The target is a DUF1330 domain-containing protein from Actinomycetes.

Target sequence: MSKGYVIFTEKISDSDALAAYSAAAVPSVIAAGGTAIIAGPPHLVAEGNWHGDITVVLEFESVATANAWYTGPDYQAVIAQRHEAATSNVVILEGFTPPTLA

Starting nanobody, numbered sequentially along the chain: EVQLQASGGGLVQAGGSLRLSCAASRSIATLLRLGWYRQAPGKQRELVASIILGALTNYPDSVKGRFAISRDNAENTVYLQMNSLKPEDTAVYYCNTKTWTGEEFWGQGTQVTVSS

Computed backbone of the complex, before any changes:
């Protein structure tokens, strides 16, 4: 089963409020079997423009689980707190298992 | 700016326990990441425990189940409980914080030595 990923880019307007949102949201991520694999500013913007002061990447066991988490009642109950704290782009992506070399 | 002061290192026999403390000069309640790293002679600095996004804990396999990170927001202190210590845990241990805007702060190290 390919993993599912949710990528946030956050242009922060209130960092204390964003921290409070994060503390409120993390239990729903854990309950859905998710974890964070990236959280922080870009190390380098090598080309083009990058939206946001930080990027967060969450990993779930599947894209279906990621989508169910994002649209689910537990996460949706706190999503307005994120909107008050930051301007965000959010995308849900399906990963793949790289082919095994022969 | 966040000033960090790590303490609690020392000499301990294999199988023993130590608790490291890291006192912060400011509130830790709203930081993106609280972490402990270690560096043994001739090795790269490596993460051994972190609290990220307010509540997610992470450990590498080499310490999972033996080390536990915690915090006391009222005392602005981060802890590392180290159990079942092995000689390969011998290193200088550093605490670290990162803010939501990406500023990173390091404490001075505290030596942990595990004898066989």
């Amino acid at each position: 089963m390919s993993k599912g990923y949710v990528i946030f880019t956050e242009k922060i307007s209130d960092s204390d409020a964003l921290a409070a949102y994060s503390a409120a949201a993390v239990p729903s991520v854990i309950a859905a079997g998710g974890t964070a694999i990236i959280a922080g500013p870009p190390h380098l913007v090598a080309e083009g423009n990058w939206h946001g002061d930080i990027t967060v990447v969450l990993e779930f066991e599947s894209v279906a689980t990621a989508n169910a988490w994002y649209t689910g009642p537990d996460y949706q109950a706190v999503i307005a707190q994120r909107h008050e704290a930051a301007t965000s782009n959010v995308v849900i992506l399906e990963g793949f298992t790289p082919p095994t070399l022969a | 700016e966040v000033q960090l002061q790590a303490s609690g290192g020392g000499l301990v026999q294999a199988g023993g326990s130590l608790r490291l403390s890291c006192a912060a000069s400011r509130s830790i309640a709203t930081l993106l990441r609280l972490g402990w790293y270690r560096q043994a002679p001739g090795k790269q600095r490596e993460l051994v425990a972190s609290i990220i996004l307010g509540a997610l804990t992470n450990y590498p396999d080499s310490v999972k189940g033996r080390f536990a990170i915690s915090r006391d927001n009222a005392e602005n202190t981060v802890y590392l409980q180290m159990n079942s210590l092995k000689p390969e845990d011998t290193a200088v241990y550093y605490c670290n914080t990162k803010t939501w805007t990406g500023e990173e702060f390091w404490g001075q190290g505290t030596q942990v030595t595990v004898s066989s």

All structures and binding effects here are computed predictions, not measurements.

The first variant is Asn58→Thr, in the binder's CDR2, where the asparagine makes no consistent contact with the target. The mutation is predicted to compromise affinity severely. The variant has no reliable bound position, and lost contacts cannot explain why. Asn58 may help to shape CDR2, which a β-branched threonine could disturb. The starting design remains the current lead.

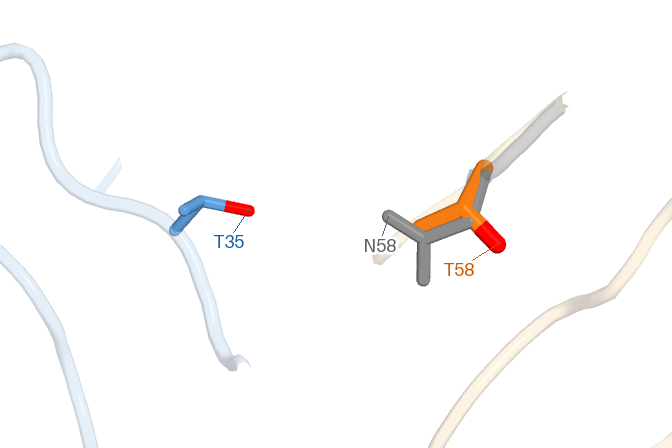
Asn58→Thr near target Thr35, with the variant laid onto the earlier pose, the old side chain in gray, the new one in orange and the target residue in blue. These views use one predicted model apiece and draw its polar contacts as dashes; only those that persist from model to model count as bonds in the text.

Ala55→Phe enlarges a small CDR2 residue that rests against Val26, on a target helix. The predicted effect on binding is detrimental, and alanine stays. The modelled complex becomes uncertain, perhaps because a rigid ring is hard to accommodate so close to the helix.

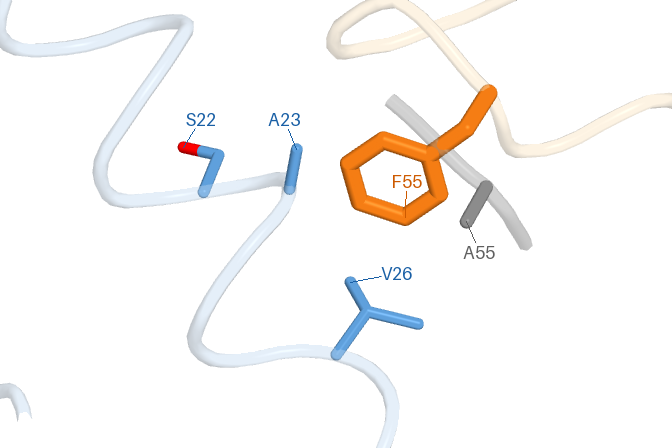
Ala55→Phe beside target Ser22, Ala23 and Val26.

Leu56→Phe changes the neighbouring CDR2 residue, which lies against the target's helical Val26 and Ile30 and its strand residue Ala36. Put simply, the swap is expected to make the binder stick more tightly, and this variant becomes the current lead. Phenylalanine keeps those partners and adds target Val29 and Thr35, although binder Leu53 loses a backbone hydrogen bond to target Ser22 and its contact with target Val56. The broad ring probably fills the space between helix and strand well enough to outweigh those losses.

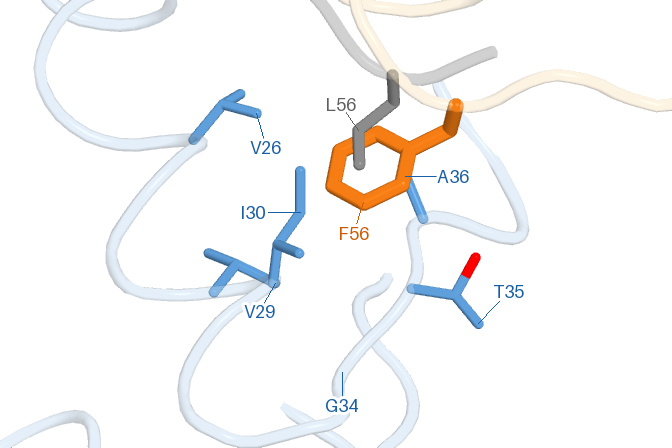
Leu56→Phe among target Val26, Val29, Ile30, Thr35 and Ala36.

In CDR3, Trp100→Tyr replaces a ring that sits against target Leu18, Ala19, Ser22 and Ile54. My reading of the prediction is that binding is essentially unchanged. Tyrosine still touches Leu18, Ala19 and Ile54, and it forms a hydrogen bond with Ser22. Either aromatic seems able to cover this patch, and the current lead keeps tryptophan.

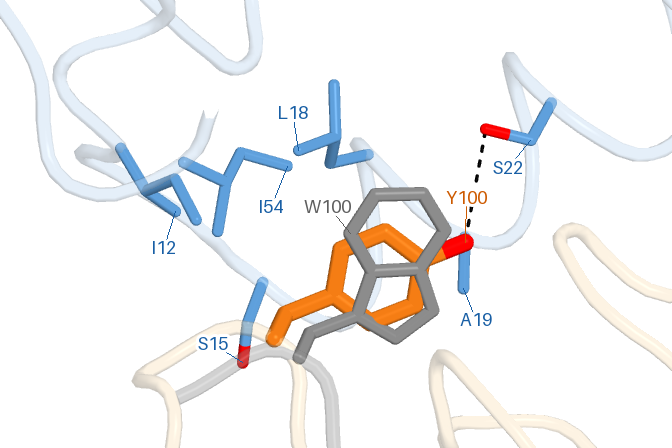
Trp100→Tyr with target Leu18, Ala19, Ser22 and Ile54.

Leu53→Phe alters a CDR2 residue whose partner in the current lead is Ala39, on a target strand. With this modification, predicted affinity holds steady. The ring reaches target Ala36 and Val56 as well as Ala39, but the wider contact apparently brings no net benefit, so leucine stays.

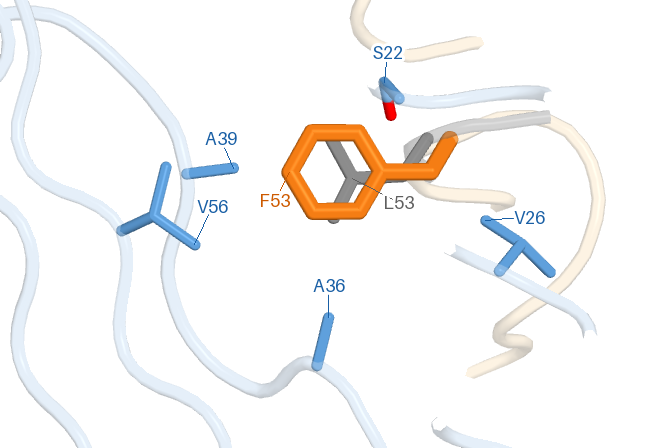
Leu53→Phe near target Ala36, Ala39 and Val56.

Leu32→Val shortens a CDR1 side chain that also leans on target Ala39. Modelled in complex with the target, the variant seems no different as a binder. Valine still reaches Ala39, which suggests that a smaller nonpolar group is enough here. The swap is not carried forward.

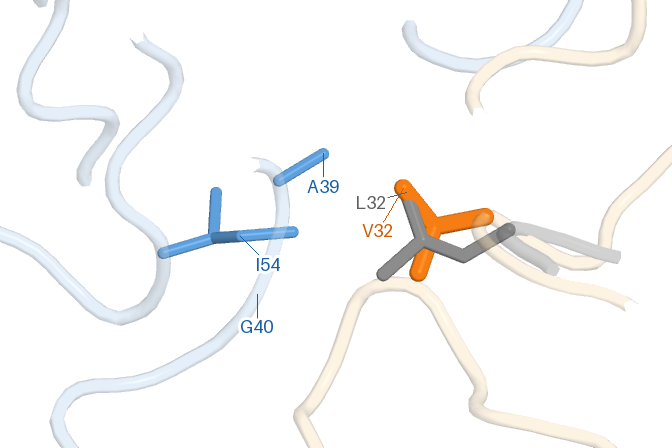
Leu32→Val beside target Ala39, Gly40 and Ile54.

Phe56→Pro exchanges the CDR2 ring that contacts target Val26, Val29, Ile30, Thr35 and Ala36. The mutation sharply reduces predicted affinity, and Phe56 stays. No dependable binding arrangement emerges. Proline probably cannot span the gap from helix to strand, and its constrained backbone may also distort the binder.

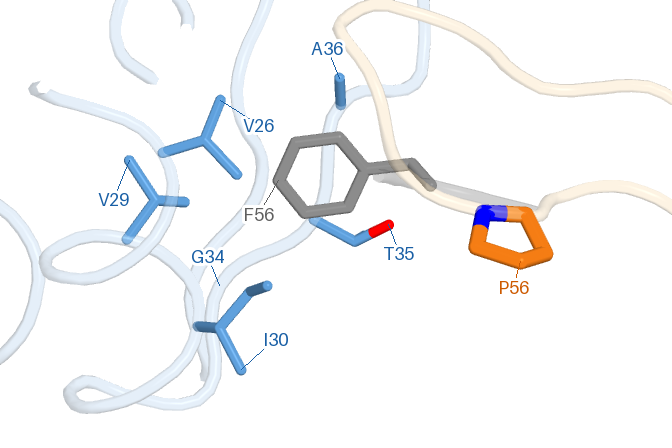
Phe56→Pro laid onto the earlier pose, among target Val26, Val29, Ile30, Thr35 and Ala36.

Leu32→Glu puts a negative charge where the CDR1 leucine meets target Ala39. The computed effect on binding is unfavorable, so leucine is retained. Glutamate still touches Ala39, which points to chemistry more than reach. A carboxylate gives up water when it is pressed against a methyl group, and it likely gets little in return.

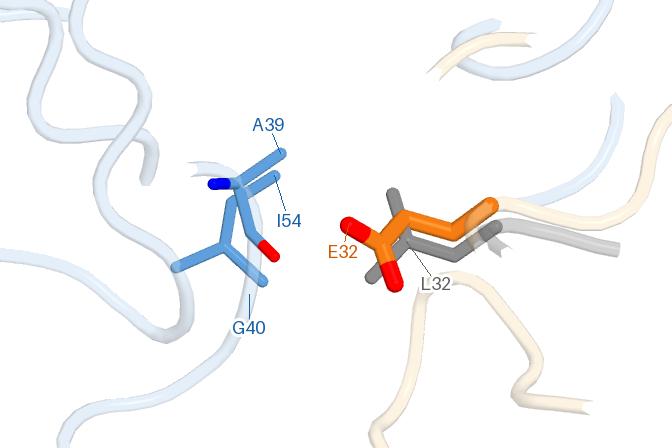
Leu32→Glu beside target Ala39, Gly40 and Ile54.

Trp100→Val trades the CDR3 indole, which covers target Leu18, Ala19, Ser22 and Ile54, for a short branched side chain. In plain terms, the binder is predicted to stick less tightly, and the swap is dropped. Valine only grazes target Ile12, Ser15 and Ile54, while binder Thr30 settles against target Ala19. Since tyrosine is tolerated here, the patch appears to need a large side chain, and hydrophobicity alone seems insufficient.

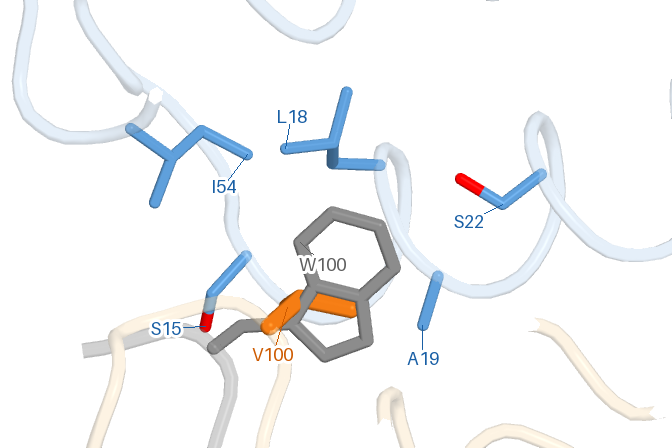
Trp100→Val with target Ser15, Leu18, Ala19, Ser22 and Ile54.

Gly102→Val adds a side chain at a CDR3 position that only brushes Pro41, in a target loop. Going by the prediction, I expect this swap to strengthen binding. Valine now sits against the proline ring, plausibly supplying nonpolar contact that glycine cannot, and it may also make CDR3 less flexible. The current lead now carries Leu56→Phe + Gly102→Val.

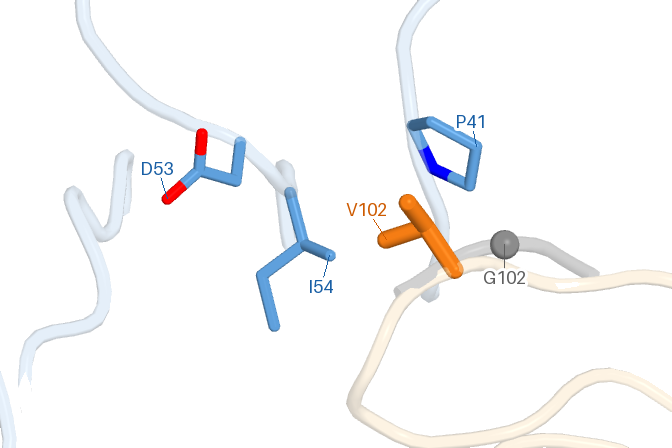
Gly102→Val near target Pro41, Asp53 and Ile54.

Phe56→Leu restores the original CDR2 residue, with Val102 now present, in place of the ring that touches target Val26, Val29, Ile30, Thr35 and Ala36. Once the binder is modified this way, its predicted affinity falls steeply, and Phe56 is kept. The variant cannot be placed on the target with confidence. That supports the value of the ring, although leucine does engage the target in the starting design, so contacts alone do not explain the size of the drop.

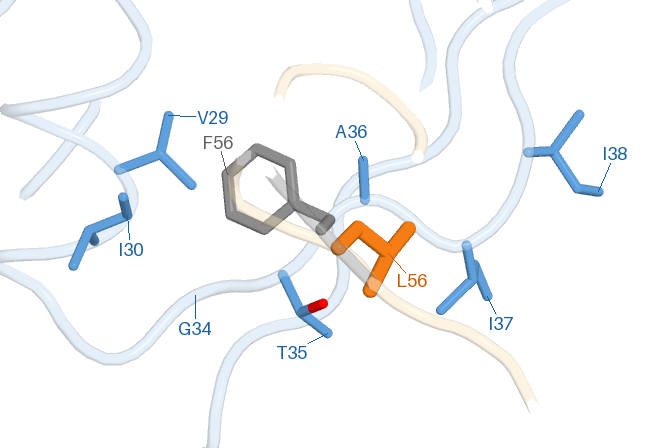
Phe56→Leu laid onto the earlier pose, near target Val29, Ile30, Thr35 and Ala36.

Phe56→Ile offers a β-branched side chain to the same target patch, where the ring bridges Val26, Val29 and Ile30 to Thr35 and Ala36. As modelled, this variant looks like a far weaker binder, and the current lead is unchanged. Its position on the target is unresolved. Isoleucine is amply hydrophobic, so what it lacks is probably the size and flat shape of phenylalanine.

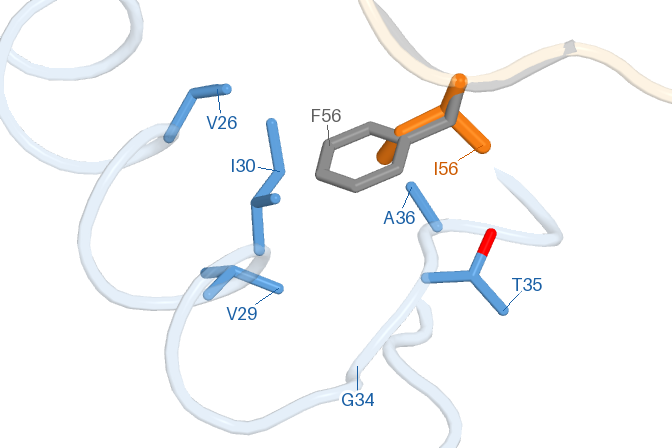
Phe56→Ile laid onto the earlier pose, among target Val26, Val29, Ile30, Thr35 and Ala36.

Leu53→Trp brings a bulky indole into CDR2, where leucine now touches target Ala36 and Ala39. The mutation is predicted to compromise affinity and is set aside. Tryptophan contacts target Ser22, Val26, Ala36, Val56 and Leu58 but leaves Ala39. Elsewhere, binder Ile52 meets target Ile38, and binder Trp100 meets target Ser15. Broader contact need not mean a better fit: phenylalanine is tolerated here, and the larger indole may be accommodated only with strain.

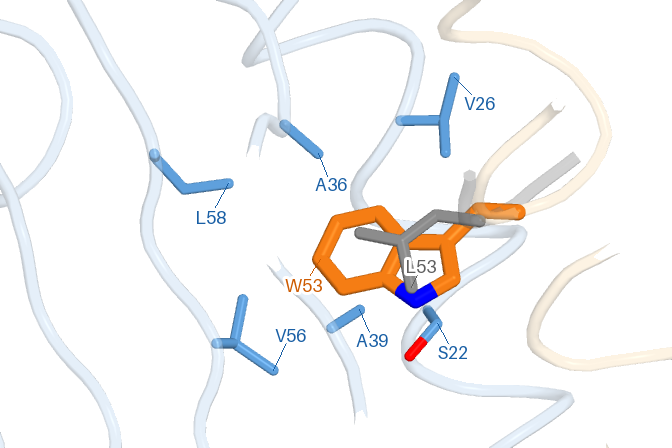
Leu53→Trp among target Ser22, Val26, Ala36, Ala39, Val56 and Leu58.

In CDR1, Thr30→Tyr enlarges a residue that lightly touches target Ala19. The predicted effect on binding is strongly detrimental, so threonine stays. Tyrosine lies against target Pro27, well along the chain from Ala19. This suggests that the ring does not fit the original spot and that the binder shifts to a less favorable position.

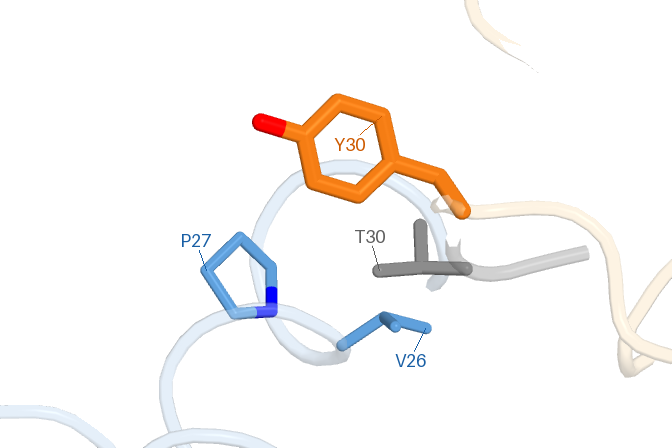
Thr30→Tyr near target Val26 and Pro27, with the old binder laid onto the new pose.

Ala55→Gln lengthens a CDR2 side chain that, in the current lead, only skims target Val26 and Ile30. Put simply, the binder is expected to stick about as well as before. Glutamine rests more fully on both residues, and binder Ile52 gains contact with target Ile38. A flexible chain may fit where phenylalanine does not, with the extra contact perhaps offset by a polar amide near nonpolar surface. Alanine is retained.

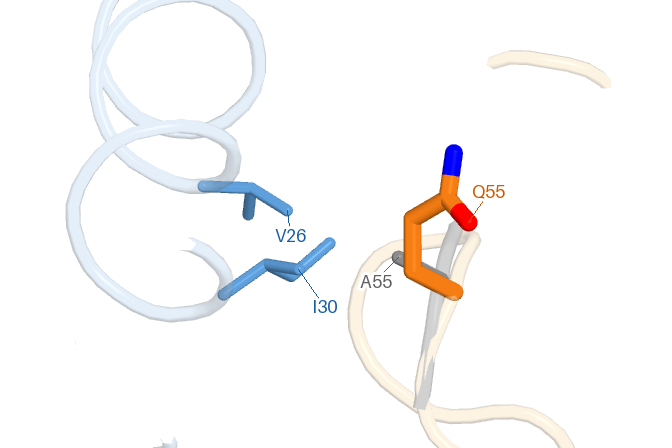
Ala55→Gln beside target Val26 and Ile30.

Phe56→His substitutes a smaller, polar ring for the CDR2 phenyl that lies on target Val26, Val29, Ile30, Thr35 and Ala36. I take the prediction to mean much weaker binding, and the swap is not kept. No trustworthy bound structure results. Aromatic character alone is apparently not enough, as this largely nonpolar patch probably gives histidine's nitrogens little to pair with.

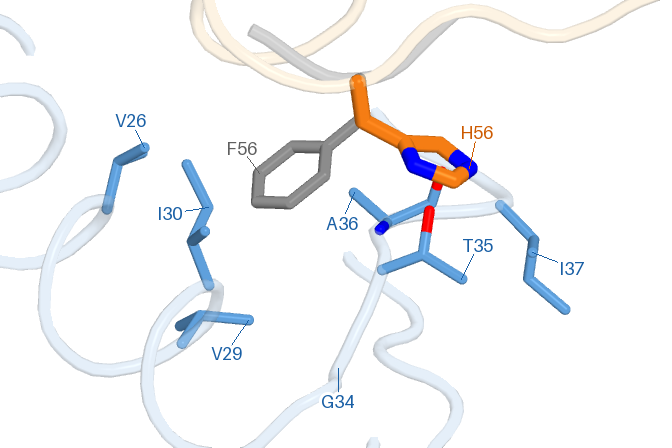
Phe56→His laid onto the earlier pose, among target Val26, Val29, Ile30, Thr35 and Ala36.

Leu53→Asn places an amide of similar size where the CDR2 leucine meets target Ala36 and Ala39. With this change, computed affinity falls, and leucine stays. Asparagine hydrogen-bonds to the backbone of target Ser22 and touches Ser22 and Val26, while binder Ile52 picks up target Ile38. The new bond seemingly does not repay the cost of burying a polar group and giving up nonpolar contact with the alanines.

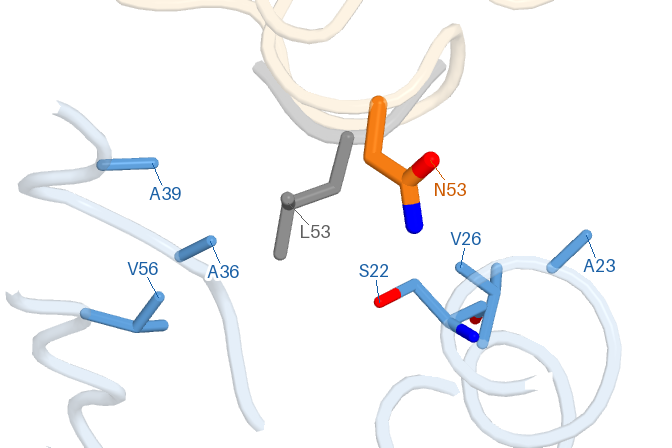
Leu53→Asn with target Ser22, Val26, Ala36 and Ala39.

Lys98→Arg keeps the positive charge of a CDR3 residue that lies against target Pro41. Modelled with the target, the variant appears to be a stronger binder, and it becomes the current lead. Arginine also rests on Pro41, and binder Trp100 gains contact with target Ser15. The flat guanidinium group may suit the proline or help to seat CDR3, though the contacts do not settle the reason.

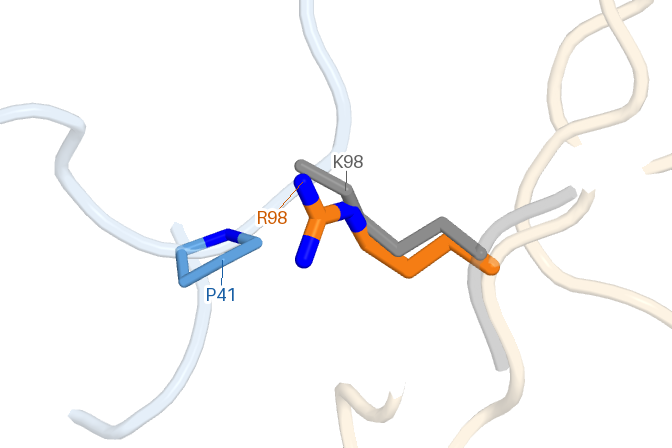
Lys98→Arg beside target Pro41.

The best design overall is Leu56→Phe + Lys98→Arg + Gly102→Val. It is predicted to bind far better than the starting nanobody, and its interface is modelled with confidence.

Final sequence: EVQLQASGGGLVQAGGSLRLSCAASRSIATLLRLGWYRQAPGKQRELVASIILGAFTNYPDSVKGRFAISRDNAENTVYLQMNSLKPEDTAVYYCNTRTWTVEEFWGQGTQVTVSS

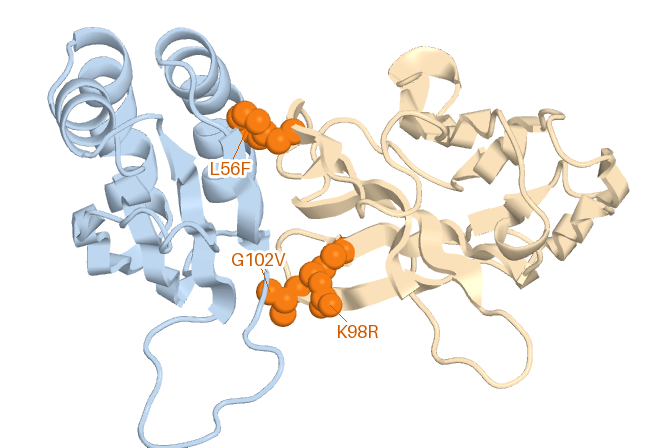
The whole final complex, with the target in pale blue, the binder in pale orange and the side chains of Leu56→Phe + Lys98→Arg + Gly102→Val as orange spheres.

The predictions favor a largely nonpolar interface built around aromatic side chains in CDR2 and CDR3. Binder position 56 is especially demanding and wants phenylalanine, bridging target Val26, Val29 and Ile30 to Thr35 and Ala36. Binder position 100 wants tryptophan or tyrosine over target Leu18, Ala19, Ser22 and Ile54. Around target Ala36 and Ala39 there is some latitude, with leucine or phenylalanine serving at binder position 53, and leucine or valine at 32. Against target Pro41, the favored binder residues are Arg98 and Val102.

The predictions argue against proline, leucine, isoleucine or histidine at binder position 56, and against shrinking position 100 to valine. They also disfavor charged or polar groups at the alanine contacts, as with Glu32 and Asn53, and bulky rings such as Tyr30, Trp53 and Phe55 on the binder. Binder Asn58 is worth keeping even though it has no steady partner on the target.